# Nanobody substitutions against an MqsA family antitoxin

The target is a type II toxin-antitoxin system MqsA family antitoxin from a Deltaproteobacteria bacterium, possibly a single domain of it.

Target sequence: MKTCPTCGKGTLTRKTQRQQFRYQGKSLRYAQPGWWCAVCREGVLETGDMEETERLLYDFRATVDGYLTRAEMRRIRKKLGLTQAQAGALFGGGHNAFSRYESGAARPPKSTDALLRLLDTHPALLHEIPHGKAA

Starting nanobody, numbered sequentially along the chain: EVQLVESGGGLVQTGGSLRLSCTASGSISDFDFMGWYRQVPGTQYELVAGIYSGGSKNYEDSVKGRFTISRDNAKNTLYLQMNSLKPEDTGMYYCAGIDRETLEESWGQGTQVTVSS

Predicted structure:
């Protein structure tokens, strides 16, 4: 039933607890739904509990590592007037690449990230990039 | 940078209802997470209800079935419907969110909710 498996002393209750995630000297506070022990404050997470917070933690690690967040990538792509498929054709990775980058299913190559940052500042340079034989 | 402004607090009798609103100066869709926190004097902030950009909603056990969080992107507003209020619900309620681009946390100024016996 609900005895805490970590400490054996508390009862797990269903709630959302503020957590701190540390990564390379930076930290993010976030809200984590789950089963939480009032005594030791350890938690047990169900599959659905992690879905939203994993995306948030993905963005945090990306920011600390010098990569764009999912939302920044989407904003820059739209600023350039590109669909996800067009961006994949232009920057490489195929028609599904930007869908995966913007959902957090894959991290873009560093070169793609750097190019997007440059184009965010200098969008006219988009016309300097050779277009492949994309459809 | 984004400002959050709460409203709808006030004095209400036990069993009454209040609806809190939180309006963002930018777009509420810019937040990956938004939530309502409350603080009873002398205590830490506790998350009362939260909503992620994907639509997942989370509630503190003591408010489940009585409080409902929702958002209306067209009106750029986060809501907290509070029903069957108890004196234990008394506190300062804050709207807060995590920006999906910068990951910075923004907090409103708070709105007082007081539930009398």
């Amino acid at each position: 039933m609900k005895t805490c498996p970590t400490c054996g002393k508390g009862t797990l209750t269903r709630k959302t607890q503020r957590q701190q995630f540390r990564y390379q000297g930076k930290s993010l506070r976030y809200a984590q739904p789950g089963w939480w022990c009032a005594v030791c404050r350890e938690g047990v997470l169900e599959t659905g509990d992690m879905e939203e917070t994993e995306r948030l933690l993905y963005d945090f690690r990306a920011t600390v590592d010098g990569y764009l967040t999912r939302a920044e990538m989407r904003r820059i792509r739209k600023k350039l007037g590109l669909t996800q498929a067009q961006a994949g054709a232009l920057f490489g990775g195929g028609h599904n690449a930007f869908s995966r980058y913007e959902s957090g299913a894959a991290r873009p190559p560093k070169s793609t990230d750097a190019l997007l940052r440059l184009l965010d500042t200098h969008p006219a340079l988009l016309h300097e990039i050779p277009h492949g034989k994309a459809a | 940078e984004v400002q959050l402004v709460e409203s709808g607090g006030g004095l209400v009798q036990t069993g009454g209802s209040l609806r809190l609103s939180c309006t963002a100066s930018g777009s509420i869709s810019d937040f990956d997470f938004m939530g309502w926190y409350r603080q009873v004097p002398g205590t830490q902030y506790e998350l009362v209800a939260g909503i992620y950009s994907g639509g997942s909603k989370n509630y503190e056990d003591s408010v489940k079935g009585r409080f409902t969080i929702s958002r209306d992107n067209a009106k750029n507003t986060l809501y907290l419907q509070m029903n069957s209020l108890k004196p234990e619900d008394t506190g300062m309620y804050y709207c807060a969110g995590i920006d999906r681009e910068t990951l910075e946390e923004s907090w409103g100024q708070g709105t007082q909710v007081t539930v009398s016996s």

All structures and binding outcomes here come from computed models of the complex, not from measurement.

## Contacts across the binding face

Trial 1. What does Tyr52→Val in the nanobody's CDR2 do to binding?

Prediction: It is expected to hurt relative to the parent sequence, the best design so far. Tyr52 hydrogen-bonds to the backbone of target Ala31 in a strand and packs against target Glu52 and Thr53 in a helix. The variant cannot be placed reliably, probably because valine has neither the reach nor the hydroxyl to bridge these elements.

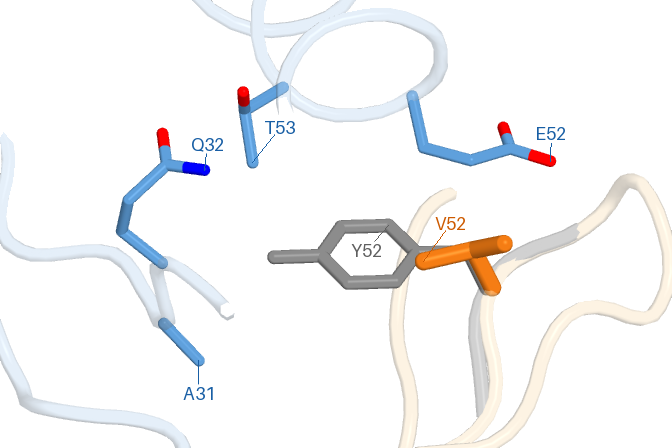
Tyr52→Val near target Ala31, Glu52 and Thr53, with the old side chain gray, the new one orange and target residues blue. Here and below, any dashes link polar atoms that lie close in one sampled model; the text counts only contacts that most of the models share.

Trial 2. How does Glu101→Lys in CDR3 fare?

Prediction: The variant is predicted to bind more weakly, and its pose is uncertain. Glu101 rests on target Ala71 and Glu72 and forms a salt bridge with target Arg75. Lysine would relieve the like-charge pairing with Glu72 but create another with Arg75, which suggests that the salt bridge matters more.

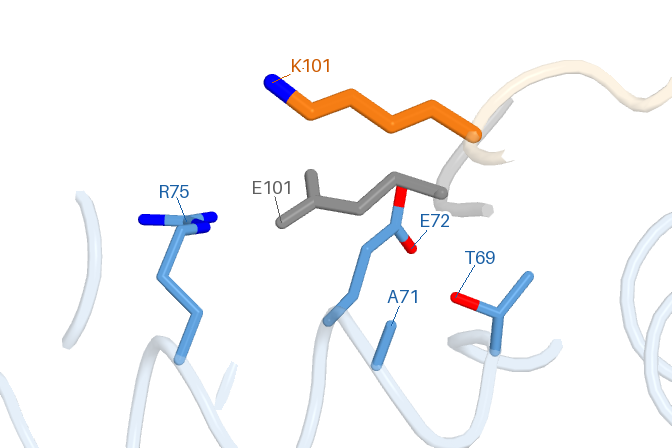
Glu101→Lys with target Ala71, Glu72 and Arg75.

Trial 3. What follows from Asn58→Asp in CDR2?

Prediction: It underperforms in silico. Asn58 lies against target Pro33, whereas the aspartate variant has no dependable pose. The shape is nearly unchanged, so the cost may come from losing the amide's hydrogen-bond donor or placing a charge beside a nonpolar ring.

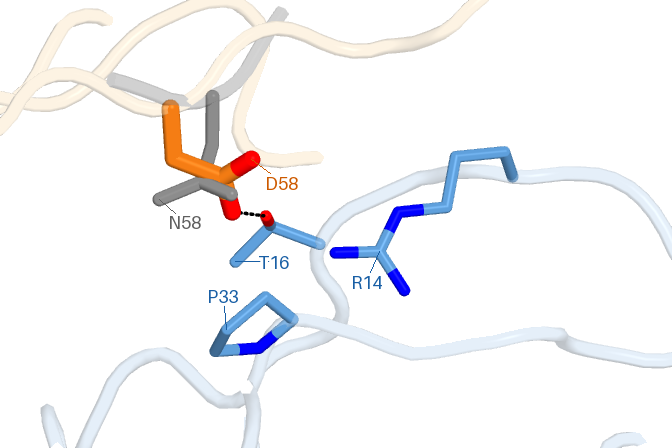
Asn58→Asp with target Arg14, Thr16 and Pro33.

Trial 4. What is the effect of Phe33→Tyr in CDR1?

Prediction: The substitution is expected to hurt. Phe33 covers target Ala31, a small nonpolar side chain, and with tyrosine the complex is no longer modelled with confidence. The added hydroxyl may lack room or a polar partner there.

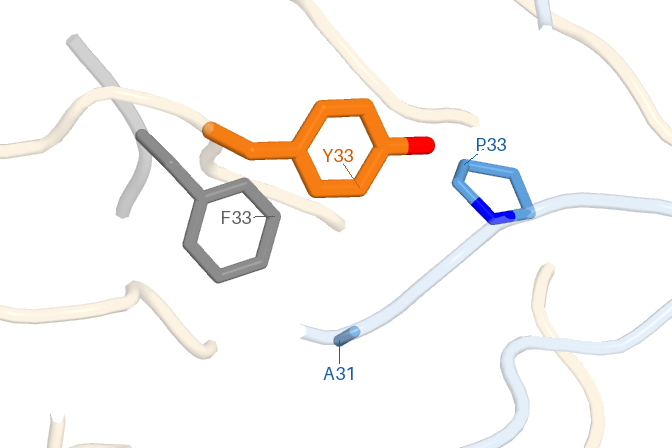
Phe33→Tyr with target Ala31 and Pro33.

Trial 5. How does Glu105→Asp in CDR3 compare with the parent sequence?

Prediction: It is predicted to bind more weakly, with no trustworthy pose. Glu105 forms a salt bridge with Arg18 on a target strand. Aspartate keeps the charge but is one carbon shorter, so it may not reach the arginine as well.

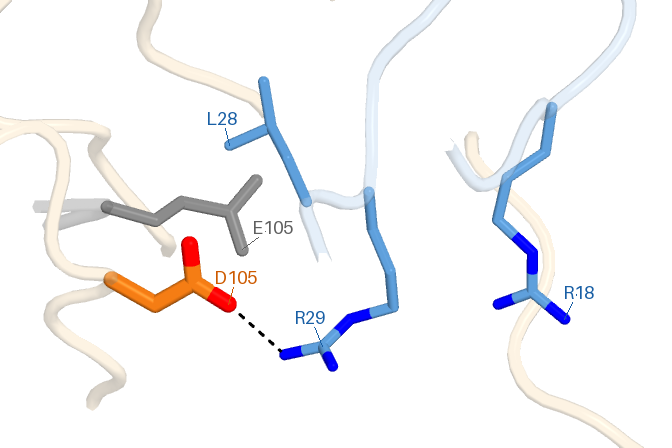
Glu105→Asp with target Arg18, Leu28 and Arg29.

## CDR2 and the neighboring loops

Trial 6. What happens with Asn58→Leu in CDR2?

Prediction: The variant underperforms in silico. Leucine might seem a natural replacement for the asparagine against target Pro33, yet no clear binding arrangement emerges. Since aspartate also loses, the site may prefer a neutral, polar amide to either a charge or a hydrocarbon of similar size.

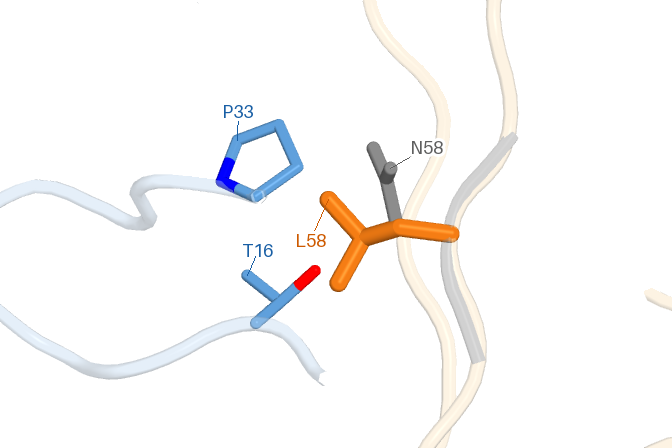
Asn58→Leu with target Thr16 and Pro33.

Trial 7. Where does Asp32→Ile in CDR1 leave the design?

Prediction: It is expected to hurt. Asp32 only grazes target Leu56, and the isoleucine variant cannot be positioned reliably. So faint a contact does not explain the result, though aspartate may support the loop's shape or suit the wider charge environment.

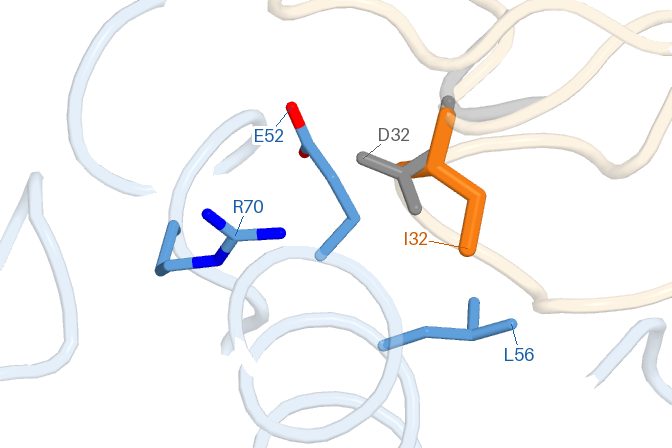
Asp32→Ile with target Glu52, Leu56 and Arg70.

Trial 8. How do Asn58→Ser in CDR2 and Arg100→Tyr in CDR3 fare together?

Prediction: The double variant is predicted to bind more weakly, and its placement is unresolved. In the parent sequence, Asn58 meets target Pro33 and Arg100 meets target Ala71. Serine offers less packing surface and tyrosine brings a bulky, rigid ring, but either could be responsible.

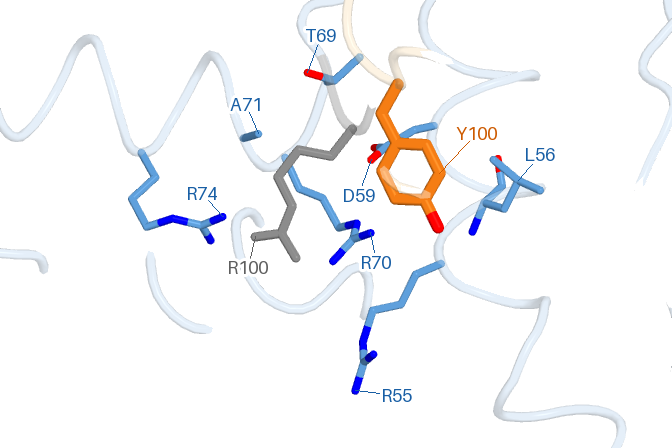
Arg100→Tyr with target Asp59, Thr69, Arg70 and Ala71.

Trial 9. What comes of pairing Tyr52→Asn with Asn58→Thr in CDR2?

Prediction: The pair underperforms in silico and yields no convincing pose. Asparagine can form hydrogen bonds, but probably cannot span target Ala31, Glu52 and Thr53 as tyrosine does. Threonine also puts a branched side chain at the contact with target Pro33, and the two effects cannot be separated.

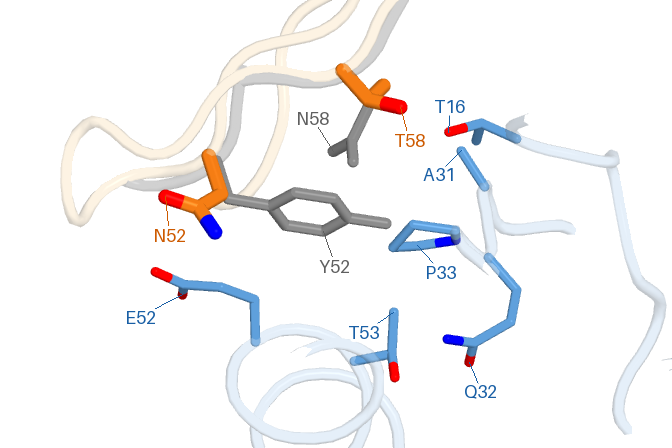
Tyr52→Asn and Asn58→Thr with target Ala31, Pro33, Glu52 and Thr53.

Trial 10. What do Gly55→Asn and Asn58→His in CDR2 do in combination?

Prediction: They are expected to hurt, and the modelled pose is unreliable. Gly55 has no consistent contact with the target, although its flexibility may serve the loop's turn. Histidine replaces the amide beside target Pro33 with a larger ring. Neither substitution can be singled out.

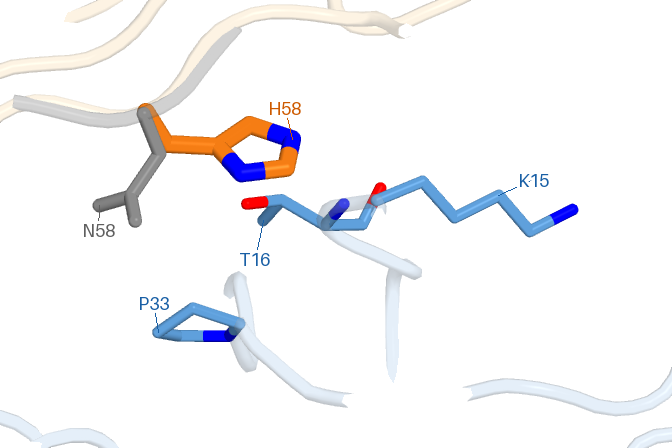
Asn58→His with target Lys15, Thr16 and Pro33.

Trial 11. What is the outcome of Tyr52→Gly with Asn58→Lys in CDR2?

Prediction: This variant is predicted to bind more weakly and has no well-defined pose. Glycine removes the whole side chain that links target Ala31 to the Glu52–Thr53 helix, while lysine brings length and charge to the site at target Pro33. The result fits a need for Tyr52 without isolating it.

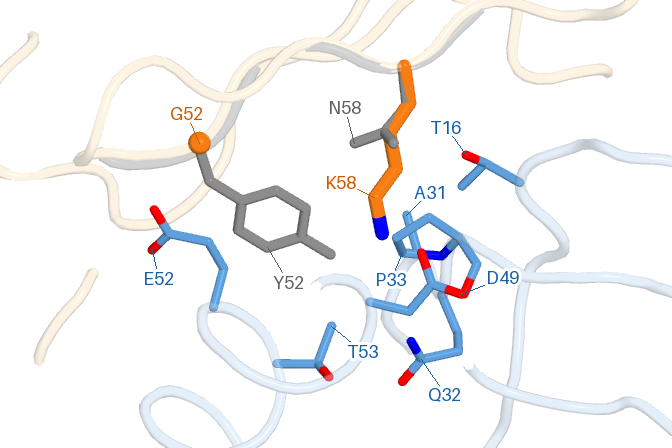
Tyr52→Gly and Asn58→Lys with target Ala31, Pro33, Glu52 and Thr53.

Trial 12. How does the design respond to Gly54→Arg in CDR2?

Prediction: It underperforms in silico. Gly54 makes no lasting target contact, and the arginine variant cannot be placed with confidence, so contacts offer no explanation. The turn may need a backbone shape that glycine adopts more easily. None of the substitutions so far is carried forward.

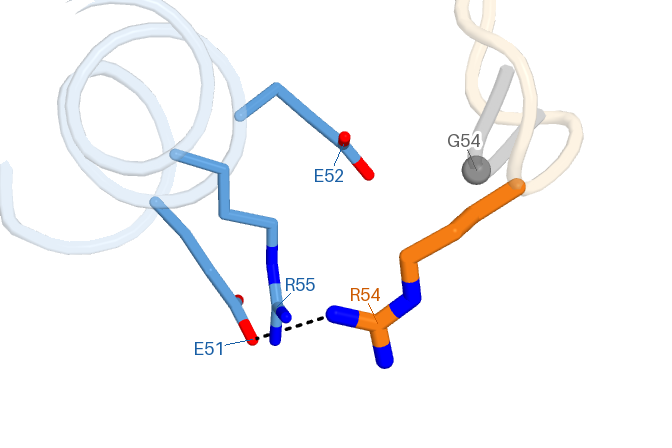
Gly54→Arg with target Glu51, Glu52 and Arg55.

## CDR3 and the target's helices

Trial 13. What do Arg100→Ile and Leu103→Ile in CDR3 do together?

Prediction: The pair outperforms the parent sequence in silico, and the pose shifts. Where Arg100 touches target Ala71, Ile100 settles against target Leu28, Leu56, Asp59 and Phe60, a largely nonpolar patch suited to its hydrocarbon side chain. Position 103 keeps target Phe60 and trades Asp59 for Thr63.

Elsewhere, nanobody Ser56 gains contact with target Glu52. There are apparent costs: nanobody Asp32 approaches the like-charged target Asp59, Ile98 leaves target Leu56, and Glu101 loses its salt bridge to target Arg75. Better nonpolar packing or removal of the arginine may outweigh these, but neither substitution can take the credit alone. Both enter the parent sequence.

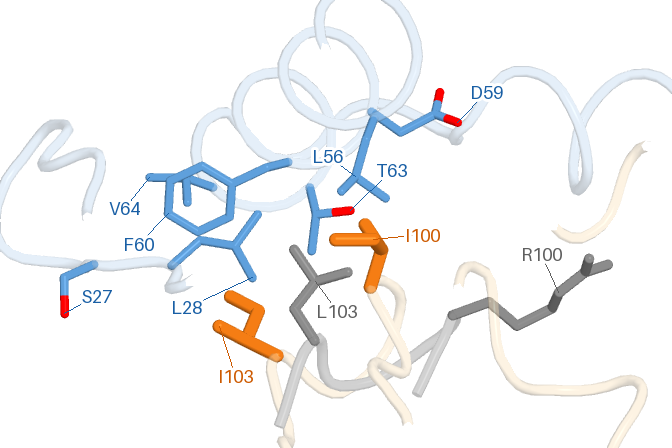
Arg100→Ile and Leu103→Ile with target Leu28, Leu56, Asp59, Phe60 and Thr63.

Trial 14. What does Ile100→Ser in CDR3 do to the new parent sequence?

Prediction: It is expected to help. Position 100 gives up its packing on target Leu28, Leu56, Asp59 and Phe60, and its backbone instead hydrogen-bonds to Thr69 in a target loop. Nanobody Asp32 gains a salt bridge with target Arg70, Ile98 returns to target Leu56, and Glu101 packs against target Ala71, while nanobody Asp61 loses contact with target Arg14.

Isoleucine's packing is evidently dispensable, and a smaller residue seems to let the surrounding loops seat better. Ser100 is carried forward alongside Ile103.

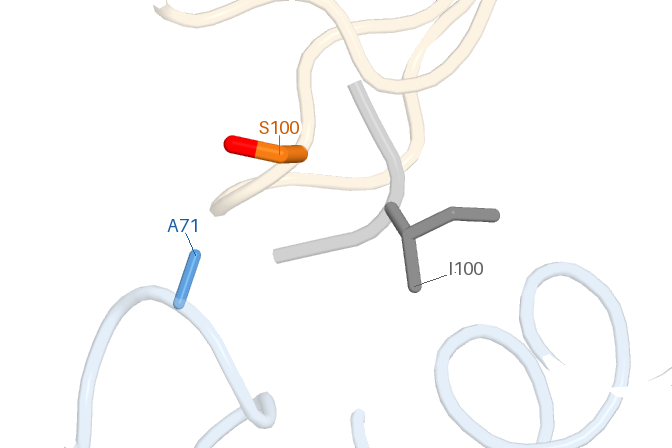
Ile100→Ser with target Ala71.

Trial 15. How does Ser100→Gly in CDR3 fare?

Prediction: The variant is predicted to bind more tightly and becomes the parent sequence. The hydrogen bond to target Thr69 persists, since it uses the backbone and needs no side chain. Nanobody Asp30 now touches target Ala71, Asp32 packs against target Asp59, and Ser53 hydrogen-bonds to target Arg70, although Ile103 loses a contact with target Leu56.

Glycine's small size and flexibility may allow a closer approach. That reading fits the progression from isoleucine through serine to glycine, and is compatible with the results for bulky arginine and tyrosine.

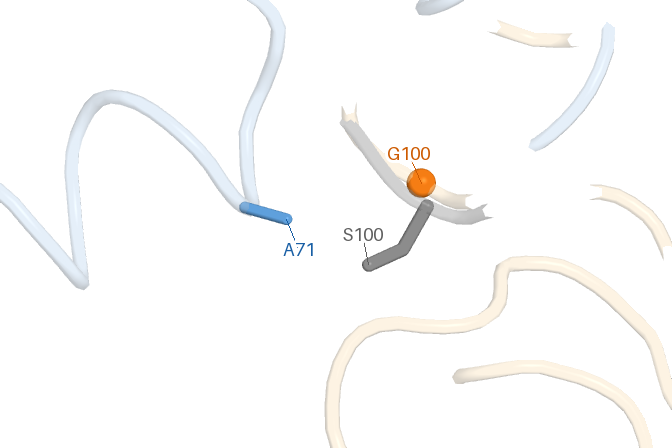
Ser100→Gly with target Ala71.

## The whole interface

The best design overall comes from trial 15 and differs from the start by Arg100→Gly and Leu103→Ile. It outperforms the starting nanobody in silico by a wide margin, and its interface is predicted with confidence.

Final sequence: EVQLVESGGGLVQTGGSLRLSCTASGSISDFDFMGWYRQVPGTQYELVAGIYSGGSKNYEDSVKGRFTISRDNAKNTLYLQMNSLKPEDTGMYYCAGIDGETIEESWGQGTQVTVSS

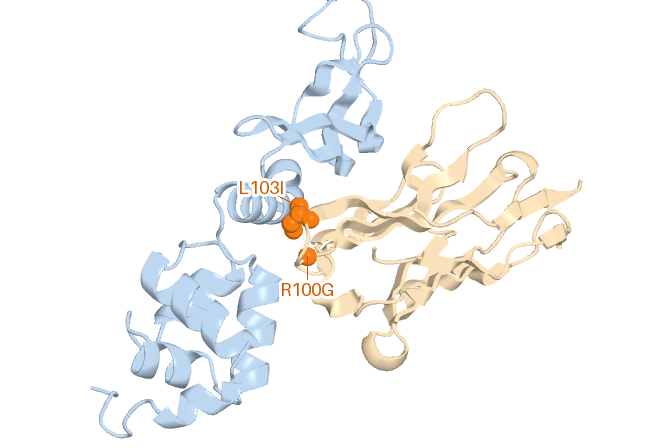
The final complex, with the target pale blue, the nanobody pale orange and the side chains that differ from the start as orange spheres.

Along the target's strands, the predictions favor keeping the nanobody's original side chains. Tyr52 supplies a long aromatic bridge from the backbone of target Ala31 to the helix, and Phe33 a nonpolar ring over that alanine. Asn58 offers a neutral amide that packs on target Pro33 and, in the final model, hydrogen-bonds to target Thr16. Glu105 provides an acid long enough to reach target Arg18. Framework Tyr37 and Leu47 also meet target Arg18 and Thr16, respectively, but are untested.

Along the helices, the predictions favor acids facing the arginines: nanobody Asp32 with target Arg70, and Glu101 with target Arg75, a salt bridge present again in the final model. Nonpolar side chains cover the hydrophobic patch, with Ile98 on target Tyr30 and Leu56, and Ile103 on target Leu28, Asp59, Phe60, Thr63 and Thr69, though isoleucine at 103 is never tested alone. Position 100 does best as glycine, with its backbone bonded to target Thr69.

The predictions argue against bulk at nanobody position 100, shrinking Tyr52, adding a hydroxyl to Phe33, reversing the charge of Glu101 or shortening Glu105. They also favor leaving Asn58, Asp32 and Gly54 alone, even though the last two make little or no contact in the starting model.